The binder covers a patch of a bacterial phosphoesterase that is part greasy, part charged: a loop carrying aromatic, proline and basic residues, beside helices that offer hydrophobic side chains with a few charges between them. Both the structures and the outcomes on this page are computed, not measured, so read every binding effect as a prediction from modelled structures.

Target, a phosphoesterase: MIYLFASDIHGSAYYMHKLMEAYKRNRASRLILLGDLLYHGPRNDLPREYNPKKTYALLNSLKESIICVRGNCDTEVDQMVLDFPILSDYSSLFLEELGDKMIYLSHGHLKQPPLKKGDILVSGHTHIPLAKEEDGLFLVNPGSVAIPKGGYPPTYSLYEDRTFSILDFDDNMLMKLSV
Starting binder, 74 residues: GPLEGEELVAKVRFKLEEDVLDFAEHVVQLHDLKPDDALAEGIPLSEAFANEDFRAEAYQDEDGDFYFEFYKKQ

Modelled complex:
């Protein structure tokens, strides 16, 4: 079972198309979005091919496969055009292979959820990819699909067999974390 | 505030005038709104936008914060 995590699309139709190709070629079962889907945000330059209308049309074509949490740029005005829920502040996933450990989903602009040793937090918001273990917790950020920061390229993350990987859109692996 | 029969869809707060205006541009483009000067009121920042289905306002309140309000028409 392969899950694809992505974040901070910010209305880039170009990178939304790249993300859809990555979802398909990796045969992912779910697309898990950490927020900031359509609005570029006032402190960001416009991403390549900024087009929120094309972006939400592409997202809606995958609506049955998407799990999403709310980013700081996401509001009810965006929810009105998206055919899947986008406004949950937090979410969680339980996978049989992880036992009693869970994957928490949180964009990163709100209070960090309570984490138990061995839990995984997947976040966005910073636009900087991350995959590390710290004090018995696993911290993952897929980076930004469209507006990378920290000198990184646009990225996404795959999860398979207790392993997160961070990849660019040429499928070069930047980081790897076993959980 | 809502006009007769309108439903408040979103009310978003901003600290900076430039931020509420940038957000307004996002909503205007997303929902195909147009400026509507007839609905603007005499407050420090007062912008209004509408189409057949929706109405929006961007304004500054007494405390100096900026708000964007989005309404669905009945």
């Amino acid at each position: 079972m392969i899950y694809l995590f992505a974040s901070d699309i910010h209305g880039s139709a170009y990178y939304m198309h790249k993300l859809m190709e990555a979802y398909k070629r990796n045969r992912a079962s779910r697309l898990i979005l950490l927020g900031d889907l359509l609005y570029h945000g006032p402190r960001n330059d416009l991403p390549r091919e900024y087009n929120p209308k094309k972006t939400y049309a592409l997202l809606n074509s995958l609506k049955e496969s998407i799990i999403c949490v709310r980013g700081n740029c996401d509001t009810e005005v965006d929810q009105m055009v998206l055919d899947f829920p986008i406004l949950s502040d937090y979410s969680s996933l339980f996978l049989e292979e992880l036992g009693d450990k869970m994957i928490y989903l949180s964009h990163g602009h709100l209070k960090q959820p309570p984490l138990k040793k061995g839990d995984i937090l997947v976040s966005g918001h910073t636009h900087i990819p991350l995959a590390k273990e710290e004090d018995g917790l696993f911290l993952v950020n897929p980076g930004s699909v469209a507006i990378p920061k920290g000198g990184y390229p646009p990225t996404y993350s795959l999860y398979e067999d207790r392993t997160f990987s961070i990849l660019d859109f040429d499928d070069n692996m930047l980081m790897k974390l076993s959980v | 505030g809502p006009l007769e029969g309108e439903e408040l869809v979103a009310k978003v707060r901003f600290k900076l005038e430039e931020d509420v205006l940038d957000f307004a541009e996002h909503v205007v483009q997303l929902h195909d709104l147009k400026p509507d000067d007839a609905l603007a009121e005499g407050i420090p920042l007062s912008e209004a936008f509408a189409n057949e289905d929706f109405r929006a306002e961007a304004y500054q309140d007494e405390d100096g914060d900026f708000y964007f309000e989005f309404y669905k028409k009945q």

On the target, the patch runs through the loop L38 to R43, then Y50, P52, K53 and Y56, and on to T75 through V81. The binder meets it mostly with helix 1. At one end, binder E18 and D19 form salt bridges with target R43, and D22 hydrogen-bonds to Y39 and H40. In the middle, F23 and H26 sit against Y39. At the other end, L30 and H31 reach Y56, V77, M80 and V81, and D32 pairs with K53. Strand residues V9, F54 and F70 press on M80. This design is the first current lead.

Trial 1: V9N, D19A, L30M

V9N, D19A and L30M, binding call: predicted much weaker than the current lead, which stays. In the lead, V9 on strand 1 rests against target E76 and M80, D19 on helix 1 touches P42 and pairs with R43, and L30 further along the helix fills in against Y56 and V81. The model can't place the variant reliably, so its new contacts are unknown. One likely factor is that alanine at 19 has no charge to offer R43.

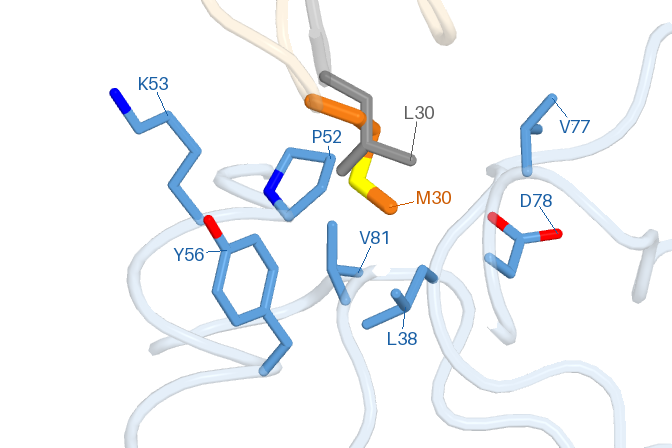
Close-up of L30M, with the old side chain in gray, the new one in orange and target residues including P52, Y56 and V81 in blue. The close-ups each come from a single predicted structure, whose polar contacts are dashed; only those that persist from model to model count as bonds in the text.

Trial 2: V9I, D19I, D22F

In the computational screen, V9I, D19I and D22F together are predicted to weaken binding by a wide margin. The lead is kept. V9I is a mild swap of one greasy side chain for a slightly larger one. The two helix changes are drastic: D19 loses its salt bridge to target R43, and D22 its hydrogen bonds to Y39 and H40. No dependable pose comes back, but trading two acids for greasy side chains beside a basic residue probably hurts.

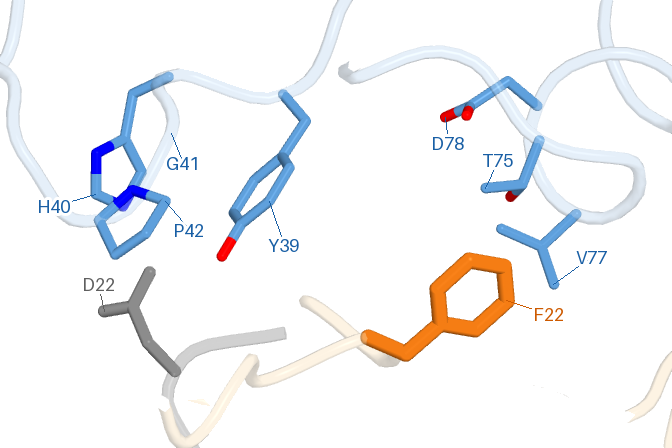
Close-up of D22F, laid onto the earlier design's pose, near target Y39, H40 and P42.

Trial 3: A10V, D22N, F23Q

Introduce A10V, D22N and F23Q and what you get is a large predicted decline in binding, so the lead doesn't change. A10, on strand 1, only grazes target E76 and V77. D22 hydrogen-bonds to Y39 and H40. Its neighbour F23 lies against Y39 and T75, and its backbone also hydrogen-bonds to Y39. The variant's placement is too uncertain to read. Glutamine at 23 is polar and has no ring to lay against Y39, which may be part of the problem.

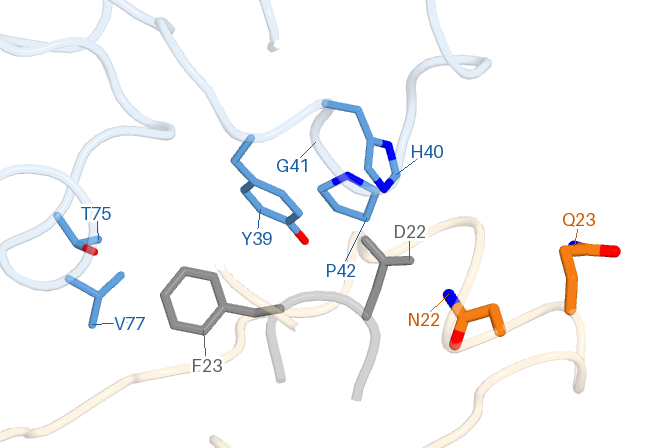
Close-up of D22N and F23Q, laid onto the earlier design's pose, near target Y39, P42 and T75.

Trial 4: E18F, D22E, L30Y

E18F, D22E and L30Y, binding call: predicted far weaker than the current lead, which carries on. All three sit on helix 1. E18 pairs with target R43, D22 hydrogen-bonds to Y39 and H40, and L30 covers Y56 and V81. D22E keeps the negative charge on a longer side chain, while E18F removes one. Losing that charge opposite R43 may contribute, but the model offers no trustworthy pose, and the three changes can't be separated.

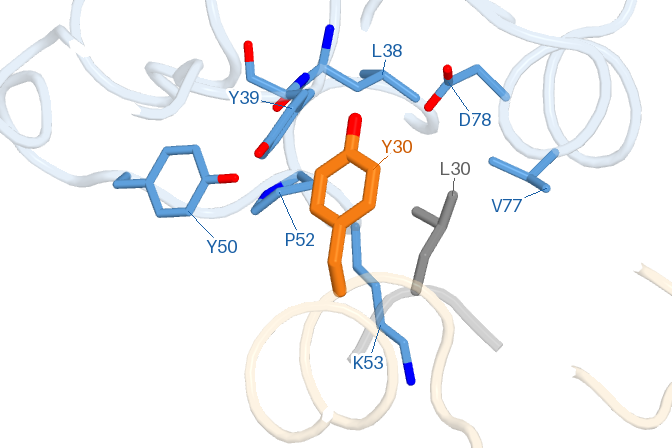
Close-up of L30Y, laid onto the earlier design's pose, near target L38, P52 and V77.

Trial 5: L16H, D19N, D22W

In the computational screen, L16H, D19N and D22W are predicted to weaken binding badly, and the lead stays put. Here the contacts can be read. L16, in the loop before helix 1, has a slight touch on target R43, and H16 has no lasting contact. N19 still lies against P42 but no longer pairs with R43. W22 gives up the hydrogen bonds to Y39 and H40 and merely brushes Y39 and P42. The likely cost is polar: asparagine is neutral, so it can't form D19's salt bridge.

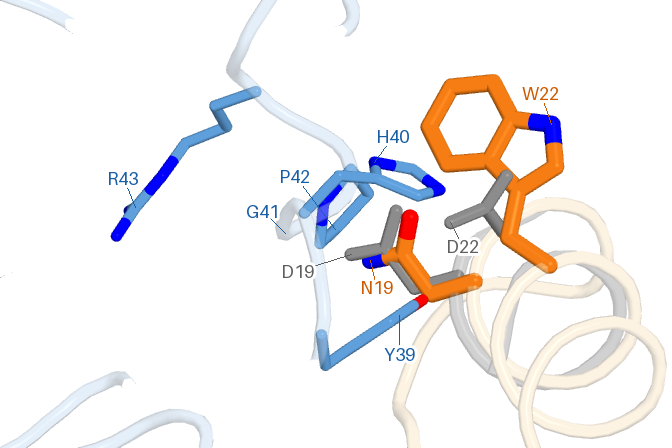
Close-up of D22W and D19N beside target Y39, H40, P42 and R43.

Trial 6: F23W, H31M, F70L

Introduce F23W, H31M and F70L and what you get is a predicted decline in binding, plain rather than large. The lead is unchanged. W23 keeps the packing on target Y39 and T75 and adds V77, but the backbone hydrogen bond to Y39 is gone. M31 exchanges the histidine's hydrogen bond to the V77 backbone for greasy contact with V77 and M80. On strand 4, L70 has only light contact with V77 and M80, where F70 sat firmly. Contacts from V9 to E76 and from L30 to V81 also disappear. Leucine's smaller, ringless side chain at 70 is one plausible weak point.

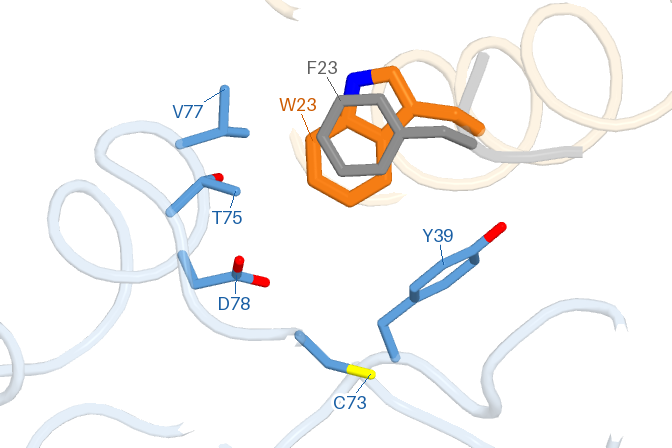
Close-up of F23W near target Y39, T75 and V77.

Trial 7: D19N, D22Y, L30M

D19N, D22Y and L30M, binding call: predicted much weaker than the current lead, which remains. D19 supplies a salt bridge to target R43, D22 hydrogen bonds to Y39 and H40, and L30 greasy contact with Y56 and V81. The modelled complex is too unsure to show what replaces them. The set removes two negative charges near R43, a reasonable suspect, though L30M could matter too.

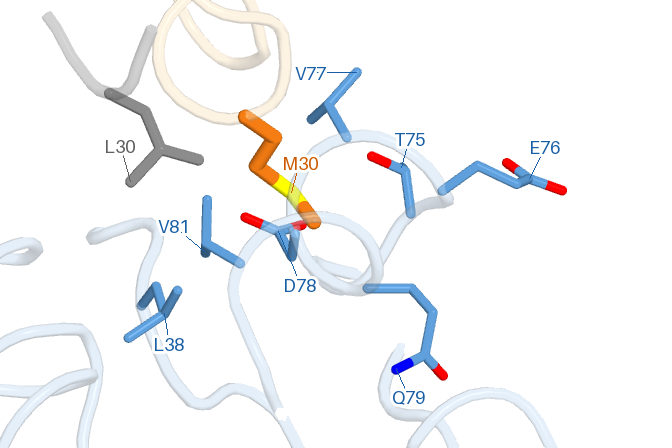
Close-up of L30M, laid onto the earlier design's pose, near target L38, V77 and V81.

Trial 8: F23E, L30W, D32L

In the computational screen, F23E, L30W and D32L are predicted to weaken binding heavily, so the lead holds. F23 lies on target Y39 and T75, L30 on Y56 and V81, and D32, in the loop just after helix 1, forms a salt bridge with K53. Nothing reliable can be said about the new contacts. Still, leucine at 32 can't pair with the positive charge of K53, and that loss probably counts against the set.

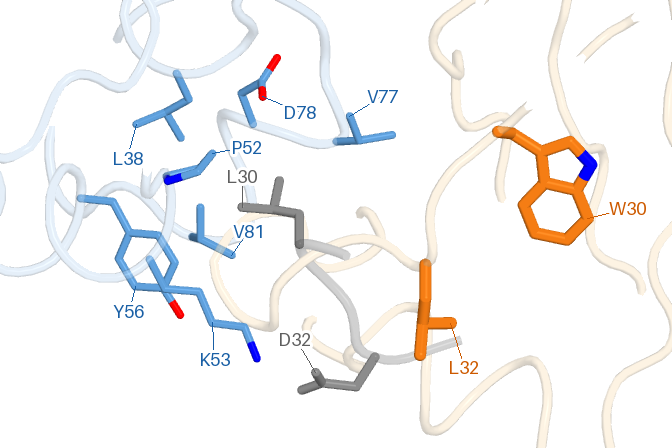
Close-up of L30W and D32L, laid onto the earlier design's pose, near target P52, K53 and Y56.

Trial 9: V27E, F54Y, F70E

Introduce V27E, F54Y and F70E and what you get is a steep predicted decline in binding. The lead stays. V27 on helix 1 touches target V77, F54 on strand 3 touches M80, and F70 on strand 4 touches both. No firm pose emerges. V27E and F70E each set a negative charge against greasy V77, a poor match that likely outweighs the gentler F54Y.

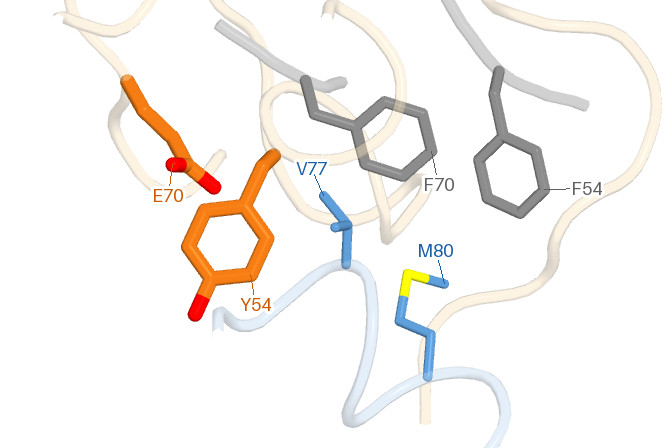
Close-up of F70E and F54Y, laid onto the earlier design's pose, near target V77 and M80.

Trial 10: H26Y, Q29I, F54Y

H26Y, Q29I and F54Y, binding call: predicted stronger than the current lead. This design becomes the new lead, and all three changes carry forward. Y26, mid-helix, keeps H26's packing on target L38 and Y39 and its hydrogen bond to D78, and adds contact with P52. I29 makes only glancing contact with P52 and K53, and Y54 still rests on M80. Elsewhere, V12 now meets T75 and L30 meets V77, while F23 loses T75 and V27 loses V77. The larger aromatic ring at 26 is a plausible source of the gain, but the trial doesn't isolate it.

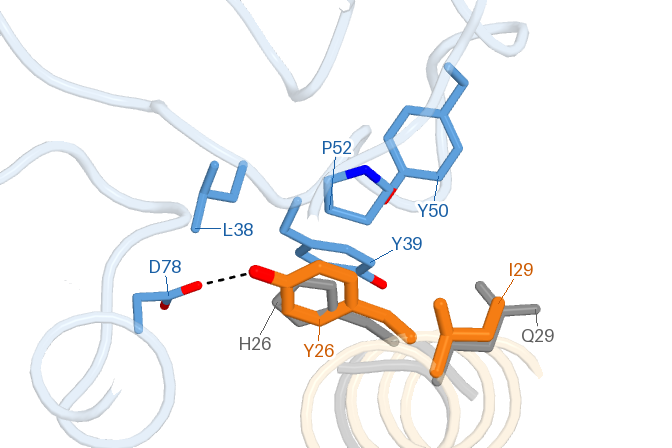
Close-up of H26Y and Q29I near target L38, Y39, P52 and D78.

Trial 11: P2A, V12L, H31F

In the computational screen, P2A, V12L and H31F together are predicted to strengthen binding. The result is the new current lead, and later trials start from it. Position 2, in the loop at the start of the chain, has no lasting contact before or after. L12 on strand 1 holds V12's place against target T75. F31, near the end of helix 1, drops H31's hydrogen bond to the V77 backbone but covers V77, M80 and V81. V27 regains V77, and L30 moves from V77 to P52, while F70 loses M80. A greasy ring suits those three hydrophobic neighbours, which probably helps.

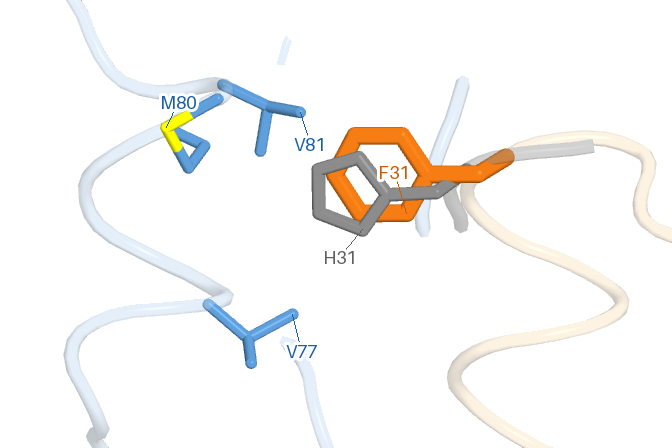
Close-up of H31F against target V77, M80 and V81.

Trial 12: L12A, F23N, Y26W

Introduce L12A, F23N and Y26W and what you get is a large predicted decline in binding, and the lead is retained. L12 touches target T75. F23 now spans Y39, T75 and V77, with its backbone hydrogen bond to Y39. Y26 covers L38, Y39 and P52 and hydrogen-bonds to D78. The variant has no pose worth interpreting. Asparagine at 23 is small and polar, a poor stand-in for a ring among those neighbours.

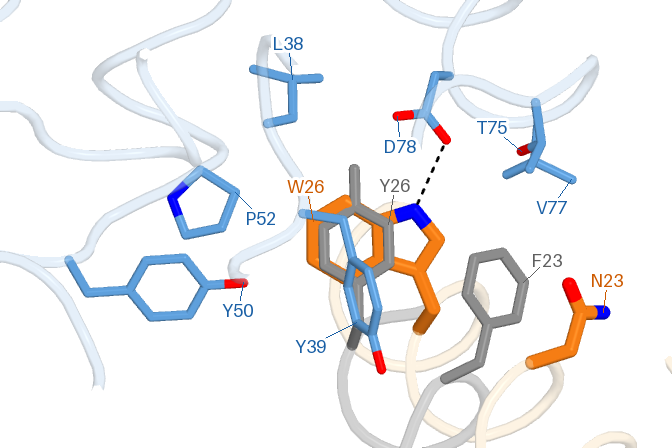
Close-up of Y26W and F23N near target Y39, P52, T75 and D78.

Trial 13: D22K, F23Y, S46L

D22K, F23Y and S46L, binding call: predicted about the same as the current lead, which is kept. K22 swaps D22's hydrogen bonds to target Y39 and H40 for one to the P42 backbone, plus packing on P42. Y23 stays on Y39 and T75 and gains a hydrogen bond to T75, but loses V77 and the backbone bond to Y39. Position 46, on strand 2, has no steady contact either way. E18's salt bridge to R43 and L30's contact with V81 also go. The new polar contacts may roughly offset these losses.

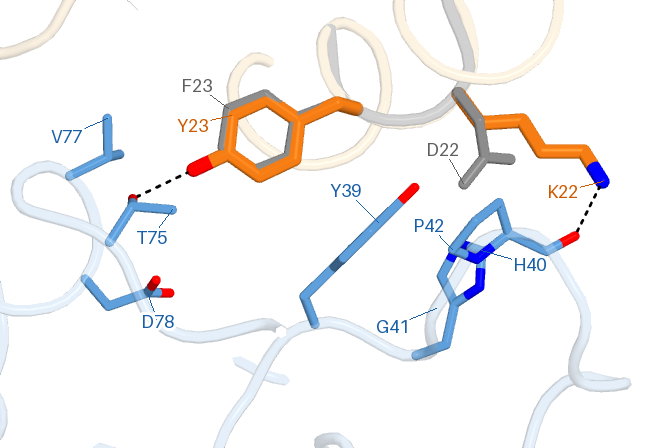
Close-up of F23Y and D22K near target Y39, P42 and T75.

Trial 14: L12T, Y26W, L30A

In the computational screen, L12T, Y26W and L30A are predicted to weaken binding greatly. The lead doesn't move. T12 scarcely meets target T75. W26 still covers L38, Y39 and P52 and now lies against D78, without the hydrogen bond. A30 retains only faint contact with K53 and Y56, where L30 covered P52, Y56 and V81. F70 regains M80, but V9 loses E76. Alanine is simply too small to fill leucine's place, a likely part of the drop.

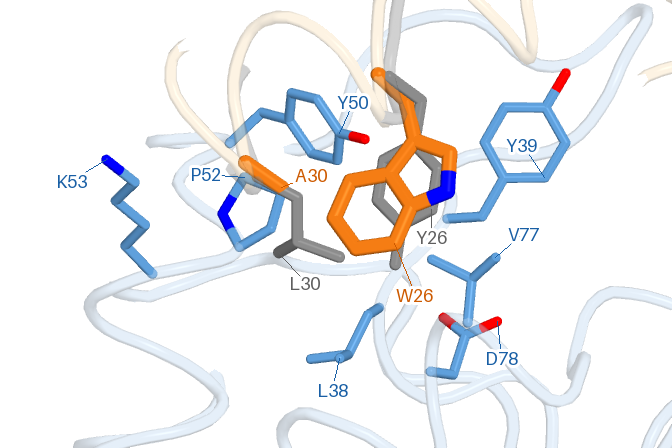
Close-up of Y26W and L30A near target L38, P52 and D78.

Trial 15: L12F, D19K, D22E

Introduce L12F, D19K and D22E and what you get is a severe predicted decline in binding, so the lead remains. F12 still packs against target T75. K19 touches P42 and hydrogen-bonds to its backbone, but the salt bridge to R43 is lost. E22 keeps D22's charge yet makes only weak contact with Y39, H40 and P42. E18 also lets go of R43, and V27 of V77. Lysine puts a positive charge near positive R43, so repulsion is a fair guess.

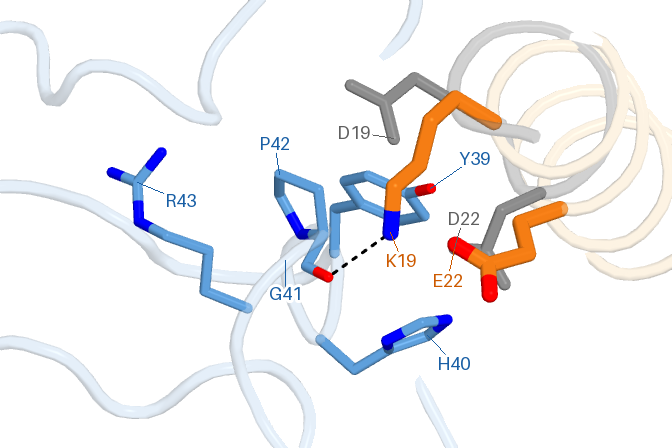
Close-up of D22E and D19K near target H40, P42 and R43.

Trial 16: D22K, F23L, Y26H

D22K, F23L and Y26H, binding call: predicted weaker than the current lead, by a plain margin, and the lead stays. K22 again trades the Y39 and H40 hydrogen bonds for contact with P42 and its backbone. L23 keeps the backbone hydrogen bond to target Y39 but loses T75 and V77. H26 holds L38, Y39, P52 and D78 and even adds a hydrogen bond to Y50. I29 gains P52, while E18 loses R43 and L30 loses V81. Leucine's smaller side chain at 23 may explain some of the decline.

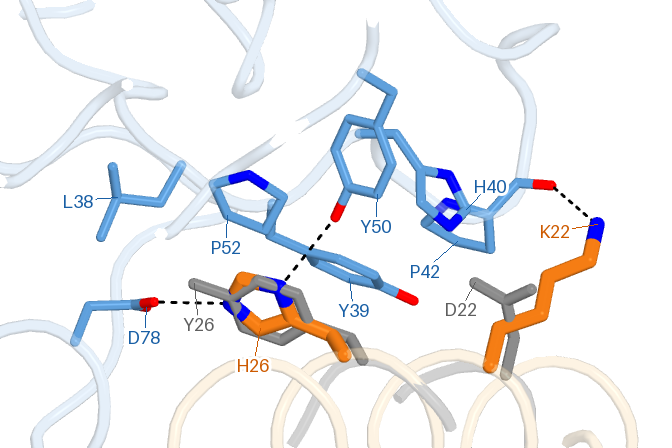
Close-up of Y26H and D22K near target Y39, P42, Y50 and D78.

Trial 17: L16H, F23N, Y26F

In the computational screen, L16H, F23N and Y26F are predicted to weaken binding by a wide margin, and the lead is unchanged. H16 loses L16's faint contact with target R43, and E18 loses its salt bridge there. N23 just grazes Y39. F26 covers the same L38, Y39 and P52 surface as Y26 and lies against D78, but can't hydrogen-bond to it, since phenylalanine lacks the hydroxyl. That loss probably adds to the damage at 23.

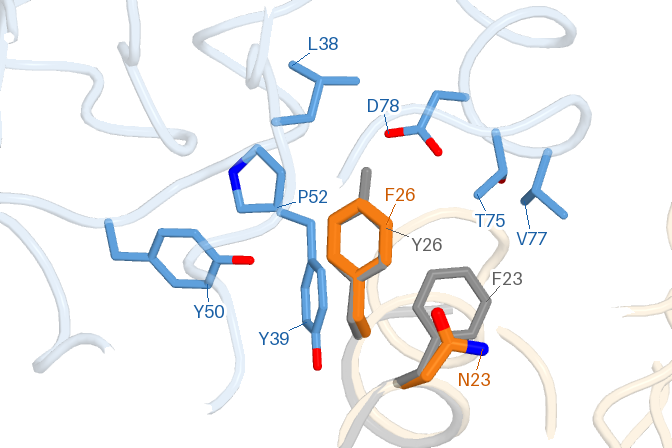
Close-up of Y26F and F23N near target L38, Y39, P52 and D78.

Where the design ends up

The best design overall is the one from trial 11. It carries P2A, V12L, H26Y, Q29I, H31F and F54Y, and is predicted to bind better than the start.

Final binder: GALEGEELVAKLRFKLEEDVLDFAEYVVILFDLKPDDALAEGIPLSEAFANEDYRAEAYQDEDGDFYFEFYKKQ

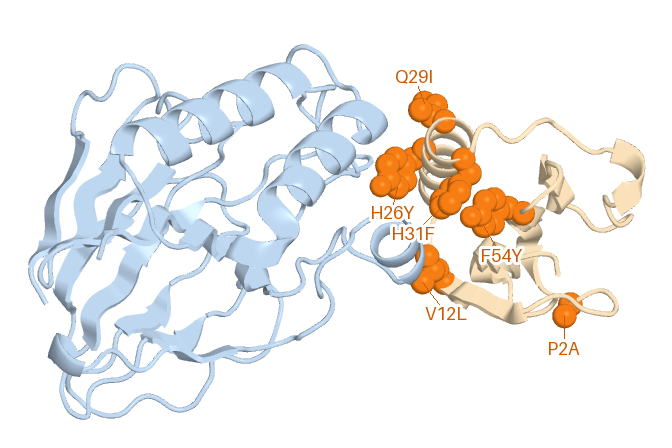
The whole final complex, with the target in pale blue, the binder in pale orange and the side chains that differ from the start as orange spheres.

What this target wants from a binder

The predictions favor a helix that is acidic at one end, aromatic in the middle and greasy at the other. Near target R43, keep D19: every replacement tried there falls in a set that loses heavily. E18 looks useful too, though trial 13 holds level without its salt bridge. D22 is the safe choice beside Y39 and H40. Lysine is the only alternative there that appears in a set holding level, and it also appears in a losing one.

At 23, the predictions favor an aromatic ring over Y39 and T75. Phenylalanine is the lead's choice, tyrosine holds level in company, and the sets with polar, acidic or smaller side chains all lose. At 26, tyrosine combines broad packing with a hydrogen bond to D78. Sets with tryptophan or phenylalanine, which lose that bond where the pose can be read, do badly.

At the greasy end, keep leucine at 30, and favor phenylalanine at 31 against V77, M80 and V81. Keep V27 and F70 hydrophobic, and avoid acids facing V77. D32 is worth keeping opposite K53. On strand 1, V9 and L12 are best left alone, although even mild changes there sit in losing sets for reasons the contacts don't settle. F54Y appears in both a losing and a winning set, so tyrosine at 54 seems tolerated, not proven helpful.

Nearly all of this comes from changes made three at a time, so treat each position's lesson as a lead to test singly.